The target was ArsD, an arsenical resistance operon transcriptional repressor from an Acidiferrobacteraceae bacterium, and the binder was a nanobody, numbered here sequentially.

Target sequence: MTGKLQVYDPVQCCATGACGPDADDEPAQFAASLEWLKSSGVSVERFNLGFEPGEFATNDTVKSKLETEGIECLPLLIANNQVIKTGGYMSRKDLAAAFQLDLPQVLKIDTKNQGSGCCG

Starting nanobody: QVQLQESGGGLVQPGGSLTLSCAASGYTGNPILMGWFRQAPGKENEGVAAIDTRYGSTTYADSVKGRFTISRDNAKDTVYLRMNSLKPEDTAIYYCASFVISSPPPGLSLYWGQGTQVTVSS

Structure prediction before any mutation:
């Protein structure tokens, strides 16, 4: 097992300002990155404050962050018992780096035969 | 000492409505979350609806979306669950929960009510 990622979500990610301004669905992109991380052998747990508050209360690291920073510390990402992100999510590139995993070449949005004037 | 008291449960016919309330008292700090959970006989406890107290954001279990509404009255430290279009599978004991950060030194605690029975039956 190459590692463990724990994700502690707020009730809604957009309510805390965690979602980016891009047109892409940032929560969906993050969920896809978590699936990629799982397929790479990382154990992933994800908890929502609204439905799993007990998980927030029983993890000492999460408890301490909530006590000191309040709900604004969410989303809270913990890799192998170390906080690696507060108040936001991480890109797939940064997740790969955190677990020392190889990431396939970053896909460029380019003109590969279908890249007509639809770029954007 | 924090106490949560649910009320509003009862027997109702399918398609009917109930509103649950949860009155909270004895806070020594600020709640950051209030929510509703339920447990049917022989089933696991599940989250139904929750509201955070900073942003007012809500979340609902898929099984209740569009039928249940959570709301909060900050002045009375009361949270409500309005349940419409009730189905037999909504039969359960409904529990109120509150997640509270106490005064300095900060301490995080999760409080539960005693539960109120909701029965949906002909």
């Amino acid at each position: 097992m190459t590692g463990k990622l724990q994700v502690y979500d707020p009730v809604q990610c957009c309510a805390t300002g965690a979602c980016g301004p891009d047109a892409d669905d940032e929560p969906a992109q993050f969920a896809a990155s978590l699936e990629w991380l799982k397929s790479s052998g990382v154990s992933v747990e994800r908890f929502n404050l609204g439905f799993e508050p007990g998980e927030f209360a029983t993890n000492d690291t999460v408890k301490s962050k909530l006590e000191t920073e309040g709900i604004e510390c969410l989303p809270l990402l913990i890799a192998n018992n170390q906080v690696i992100k507060t108040g936001g999510y991480m890109s797939r590139k940064d997740l790969a780096a955190a677990f020392q995993l190889d990431l396939p070449q970053v896909l460029k949005i380019d003109t590969k035969n279908q890249g007509s004037g639809c770029c954007g | 000492q924090v106490q949560l008291q649910e009320s509003g449960g009862g027997l109702v016919q399918p398609g009917g409505s109930l509103t649950l309330s949860c009155a909270a008292s004895g806070y020594t700090g600020n709640p950051i979350l209030m929510g509703w959970f339920r447990q049917a006989p022989g089933k696991e406890n599940e989250g139904v609806a929750a509201i955070d107290t900073r942003y007012g954001s809500t979340t609902y279990a898929d099984s209740v979306k569009g039928r249940f509404t959570i709301s909060r009255d900050n002045a009375k430290d009361t949270v409500y669950l309005r349940m419409n279009s009730l189905k037999p599978e909504d039969t359960a004991i409904y529990y109120c929960a509150s997640f509270v950060i106490s005064s300095p030194p900060p301490g995080l605690s999760l409080y539960w009510g005693q539960g109120t029975q909701v029965t949906v039956s002909s």

The site on ArsD combined loop residues, including Val11, Gln12 and Leu49 to Phe51, with helical ones running from Pro53 to Glu72. It was largely nonpolar, but included Lys63 and the acidic Glu67 and Glu72. All structures and outcomes here were computed, and none was tested experimentally. Each trial altered the template, meaning the best design so far.

## Trial 1: CDR3

The first trial put glutamate in place of Gly107 and valine in place of Leu108. Predicted affinity improved, and both were kept. Val108 preserved leucine's contacts with target Lys63, Leu66 and Glu67, including a backbone hydrogen bond to Glu67, and added Ala57. Glu107, like glycine, only grazed Glu67. Binder Phe99 and Ile101 now met target Leu66, suggesting that the shorter valine let the loop settle closer.

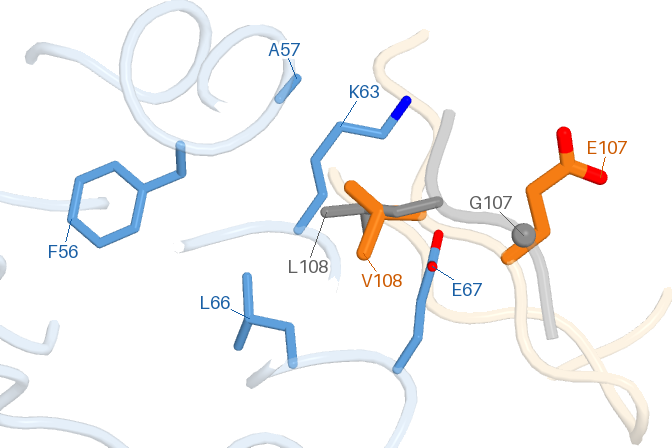
Val108 and Glu107 near target Ala57, Lys63, Leu66 and Glu67, with old side chains gray, new ones orange and target residues blue. Throughout, dashed lines are the polar contacts of just the one model drawn; a bond that most other predictions lack is treated as absent in the text.

## Trial 2: CDR3

With tyrosine in place of Phe99 and isoleucine in place of Leu110, the nanobody was predicted to bind far more weakly. No reliable pose emerged. Phe99 had lain against target Leu49, Pro53, Phe56, Ala57 and Leu66, and Leu110 against Pro53. That nonpolar patch may have poorly accommodated a hydroxyl.

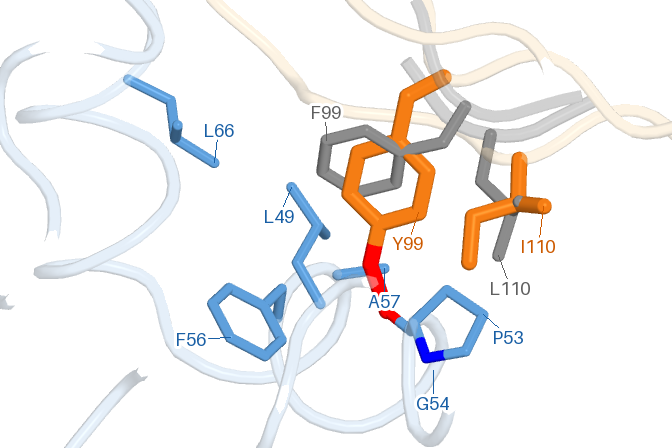
Tyr99 and Ile110 with target Leu49, Pro53, Phe56 and Leu66.

## Trial 3: CDR2 and CDR3

Following glutamate in place of Asp52, lysine in place of Thr58 and leucine in place of Phe99, predicted affinity increased, and all three entered the template. The longer Glu52 reached target Ile71 as well as Val11. Lys58 restored a backbone hydrogen bond to Gln12, which Thr58 had made in the starting design. Leu99 only brushed the patch phenylalanine had covered, so the gain may have come from CDR2 or from reduced crowding.

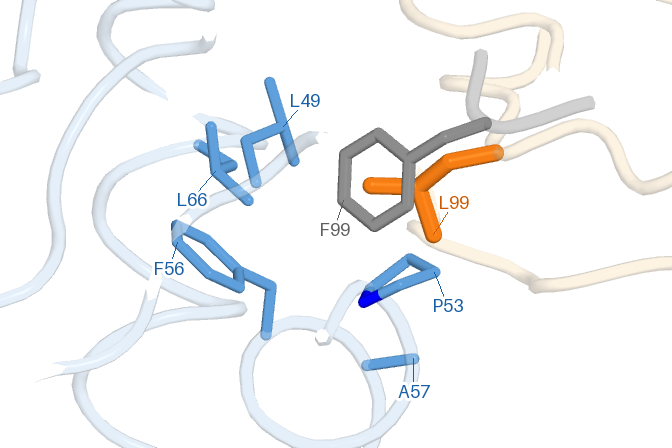
Leucine in place of Phe99, near target Leu49, Pro53, Phe56 and Ala57.

## Trial 4: CDR1

Given serine in place of Thr28, arginine in place of Asn30 and valine in place of Leu33, the variant was predicted to roughly match the template, which was retained. Positions 28 and 30 had no lasting target contact before or after. Val33 held target Leu49 but gave up Gly50 and Pro53, apparently at little cost.

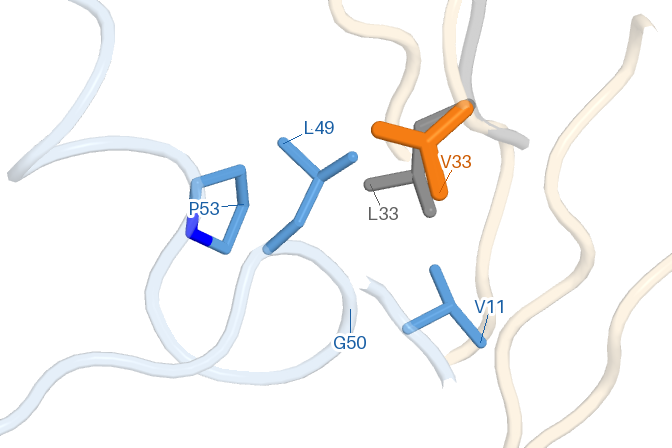
Valine in place of Leu33, near target Leu49, Gly50 and Pro53.

## Trial 5: CDR2 and CDR3

This trial put histidine in place of Thr59 and phenylalanine in place of Ile101. Predicted affinity worsened greatly. His59 kept target Phe51 but lost Val11, while Phe101 rested on Glu67, where isoleucine had skimmed Leu66 and Gly70. Either ring may have been too bulky.

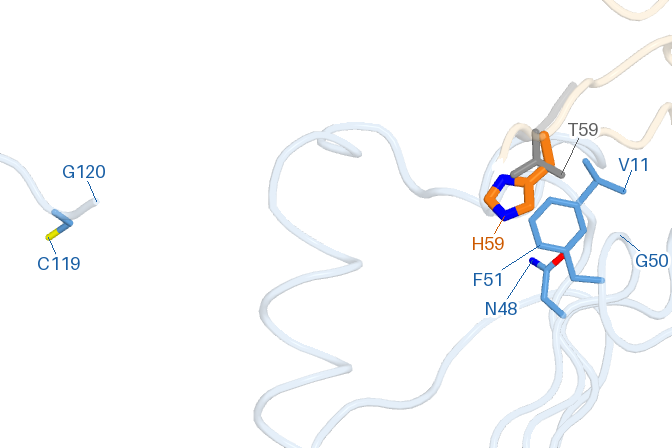
Histidine in place of Thr59, near target Val11 and Phe51.

## Trial 6: CDR2 and CDR3

With lysine in place of Ala50 and phenylalanine in place of Val108, predicted binding was much weaker. The variant could not be placed with confidence. Ala50 had sat against target Gly50, and Val108 against the helical surface from Ala57 to Glu67; both spaces probably lacked room for large side chains.

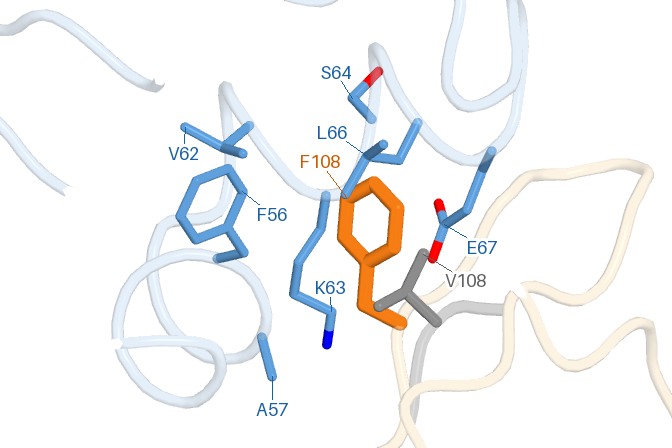
Phenylalanine in place of Val108, overlaid on the template's pose near target Lys63, Leu66 and Glu67.

## Trial 7: CDR1

Following arginine in place of Asn30 and valine in place of Leu33, predicted affinity was about maintained, and the template stood. Arg30 again found no steady partner, and Val33 retained only target Leu49. The resemblance to trial 4 suggested that serine at position 28 had mattered little.

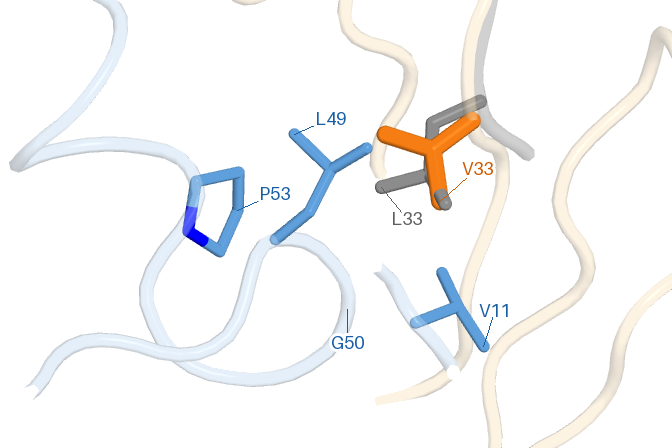
Valine in place of Leu33, beside target Val11, Leu49, Gly50 and Pro53.

## Trial 8: CDR2 and CDR3

Given histidine in place of Tyr55, valine in place of Ile101 and isoleucine in place of Val108, the template was predicted to remain the better binder. His55 kept the hydrogen bond to target Glu72 but lost Ile71. Val101 leaned on Glu67, whereas Ile108 lost both packing and backbone bonding there. Either loss could have contributed.

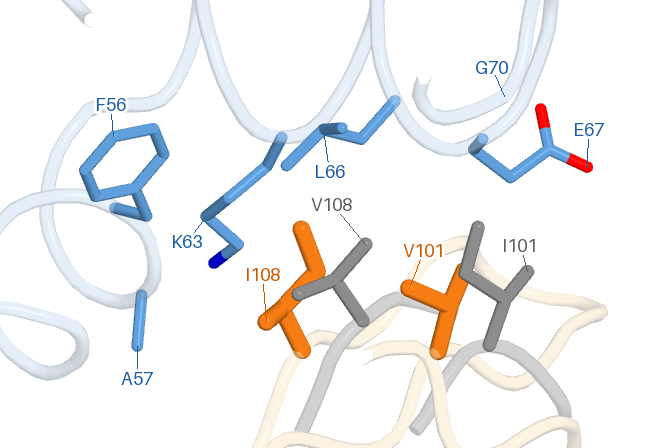
Ile108 and Val101 near target Lys63, Leu66 and Glu67.

## Trial 9: CDR2 and CDR3

This trial put tryptophan in place of Tyr55 and tyrosine in place of Val108. Predicted affinity fell sharply. Trp55 lay against target Ile71 and Glu72 without tyrosine's hydrogen bond. Tyr108 retained only Leu66, again suggesting a space too tight for a ring. Binder Lys58 also lost its bond to Gln12.

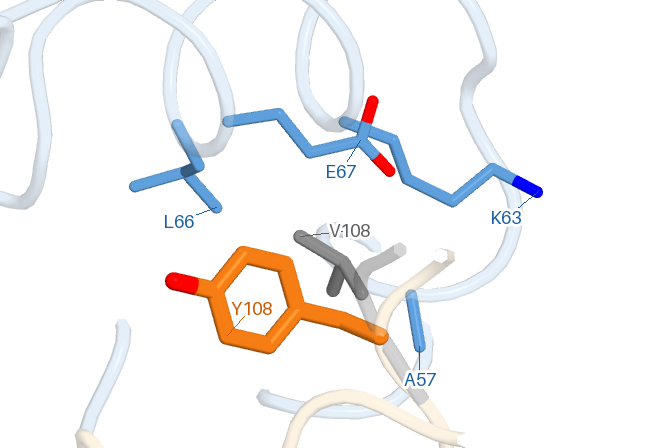
Tyrosine in place of Val108, near target Ala57, Lys63, Leu66 and Glu67.

## Trial 10: CDR1 and CDR3

With leucine in place of Ile32, tryptophan in place of Leu99 and valine in place of Leu110, the nanobody was expected to bind far more weakly. Its pose was unresolved. Ile32 had touched target Ile71, and Leu110 had touched Pro53. Tryptophan, the largest change, may have overfilled the space beside target Leu49 and Phe56.

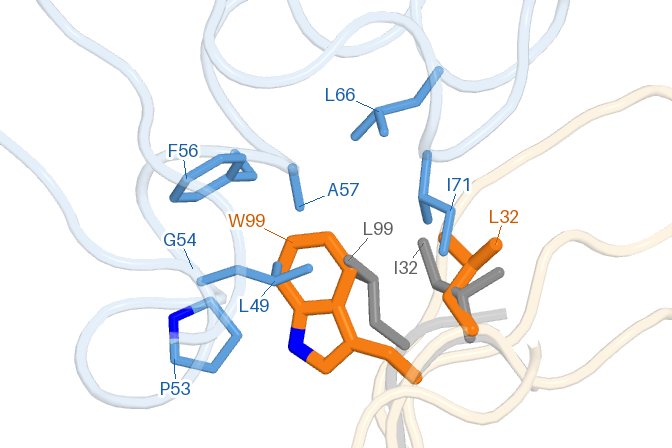
Trp99 and Leu32 with target Leu49, Phe56 and Ile71.

## Trial 11: CDR2 and CDR3

Following tyrosine in place of Arg54, threonine in place of Glu107 and tyrosine in place of Leu110, predicted affinity decreased. Tyr54 kept target Ile71 but could not form arginine's salt bridge to Glu72, and binder Tyr55 lost its hydrogen bond there. Thr107 remained peripheral. Tyr110 spread from Pro53 onto Gly54 and Ala57, which apparently did not compensate.

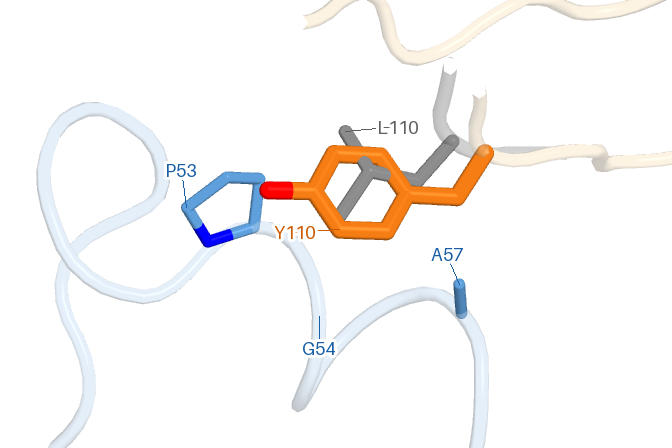
Tyrosine in place of Leu110, near target Pro53, Gly54 and Ala57.

## Trial 12: All three CDRs

Given isoleucine in place of Leu33, tyrosine in place of Ser57 and glutamate in place of Leu110, the template was predicted to stay ahead. Ile33 exchanged target Pro53 for Val11, and Tyr57 exchanged Val11 for Cys14. Glu110 left Pro53 and hydrogen-bonded to the Gly54 backbone. Reduced nonpolar cover over Pro53 was a plausible cause.

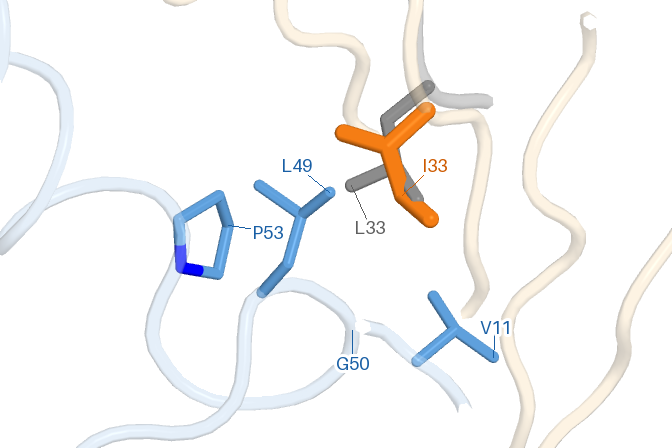
Isoleucine in place of Leu33, near target Val11, Leu49, Gly50 and Pro53.

## Trial 13: CDR2 and CDR3

This trial put methionine in place of Ala50, leucine in place of Ser57 and histidine in place of Leu110. Predicted affinity worsened greatly. Each kept its target partners: Gly50, Val11 with Gln12, and Pro53, respectively. However, binder Leu33 lost Gly50, framework Phe37 lost Phe51, and Thr59 shifted from Val11 to Gly50, as though added bulk had displaced them.

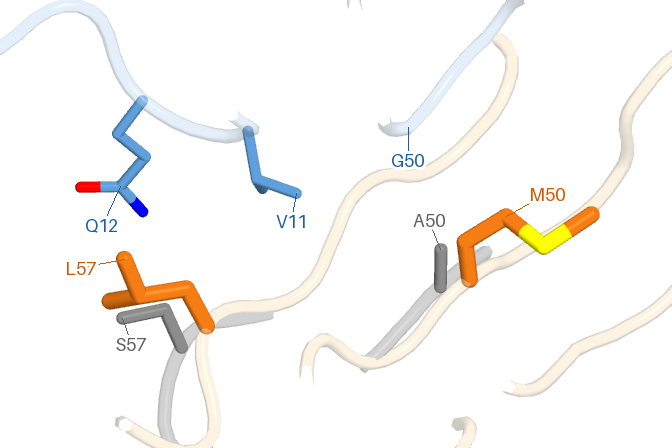
Leu57 and Met50 near target Val11, Gln12 and Gly50.

## Trial 14: CDR3

With phenylalanine in place of Leu99, valine in place of Ile101 and aspartate in place of Glu107, predicted binding was weaker. Phe99 regained its nonpolar patch, and Val101 made only glancing contact. Asp107 brought its negative charge close to target Glu67, and binder Val108 lost its backbone bond there, so repulsion may have disturbed the loop.

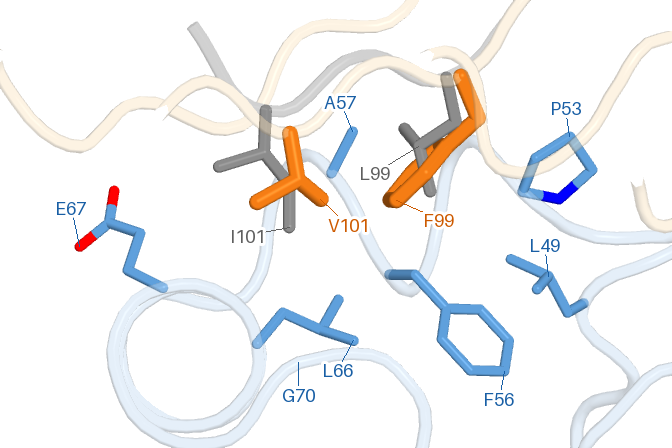
Phe99 and Val101 near target Leu49, Phe56, Leu66 and Glu67.

## Trial 15: CDR2 and CDR3

Following aspartate in place of Arg54, tryptophan in place of Leu99 and methionine in place of Pro106, predicted affinity dropped steeply. No dependable pose was found. Aspartate removed the positive partner of target Glu72, methionine replaced a rigid residue that had rested on Glu67, and tryptophan may again have been too large.

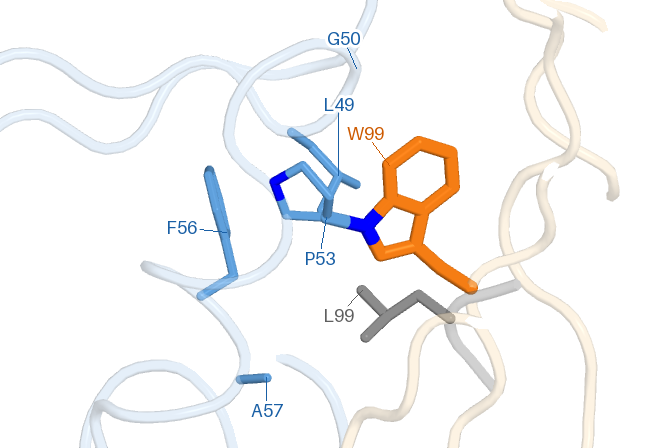
Tryptophan in place of Leu99, near target Leu49, Pro53 and Phe56.

## What the predictions favored

The best design came from trial 3, carrying Glu52, Lys58, Leu99, Glu107 and Val108. It had a confidently modelled interface and was predicted to bind better than the starting nanobody.

Final nanobody: QVQLQESGGGLVQPGGSLTLSCAASGYTGNPILMGWFRQAPGKENEGVAAIETRYGSKTYADSVKGRFTISRDNAKDTVYLRMNSLKPEDTAIYYCASLVISSPPPEVSLYWGQGTQVTVSS

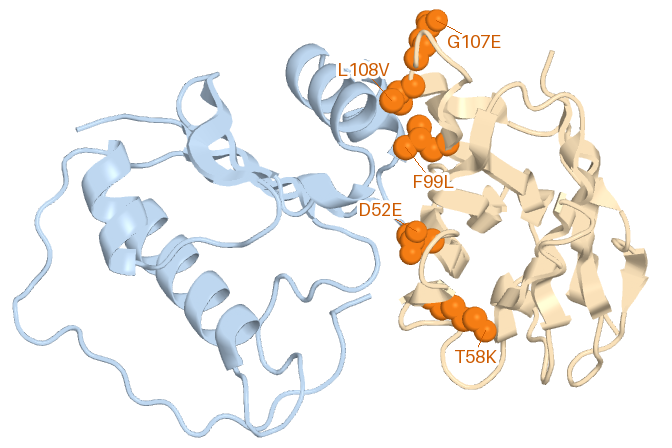
The final complex, with the target pale blue, the binder pale orange and side chains differing from the start as orange spheres.

Because changes came in groups, individual preferences remained inferences. The predictions favored a compact nonpolar binder residue at 108, with its backbone bond to target Glu67 intact. They also favored a positive charge at 54 and a hydrogen-bonding aromatic at 55, both facing Glu72 and covering Ile71. Binder Glu52 spanned target Val11 and Ile71, and position 58 bonded to Gln12. The target surface from Leu49 to Pro53 suited nonpolar cover from binder positions 33, 37 and 110, with leucine or valine acceptable at 33. Small side chains were preferred at 50, 57 and 59. The choices to avoid were rings at 108, tyrosine or tryptophan at 99, bulk at 50, and negative charge close to target Glu67 or Glu72.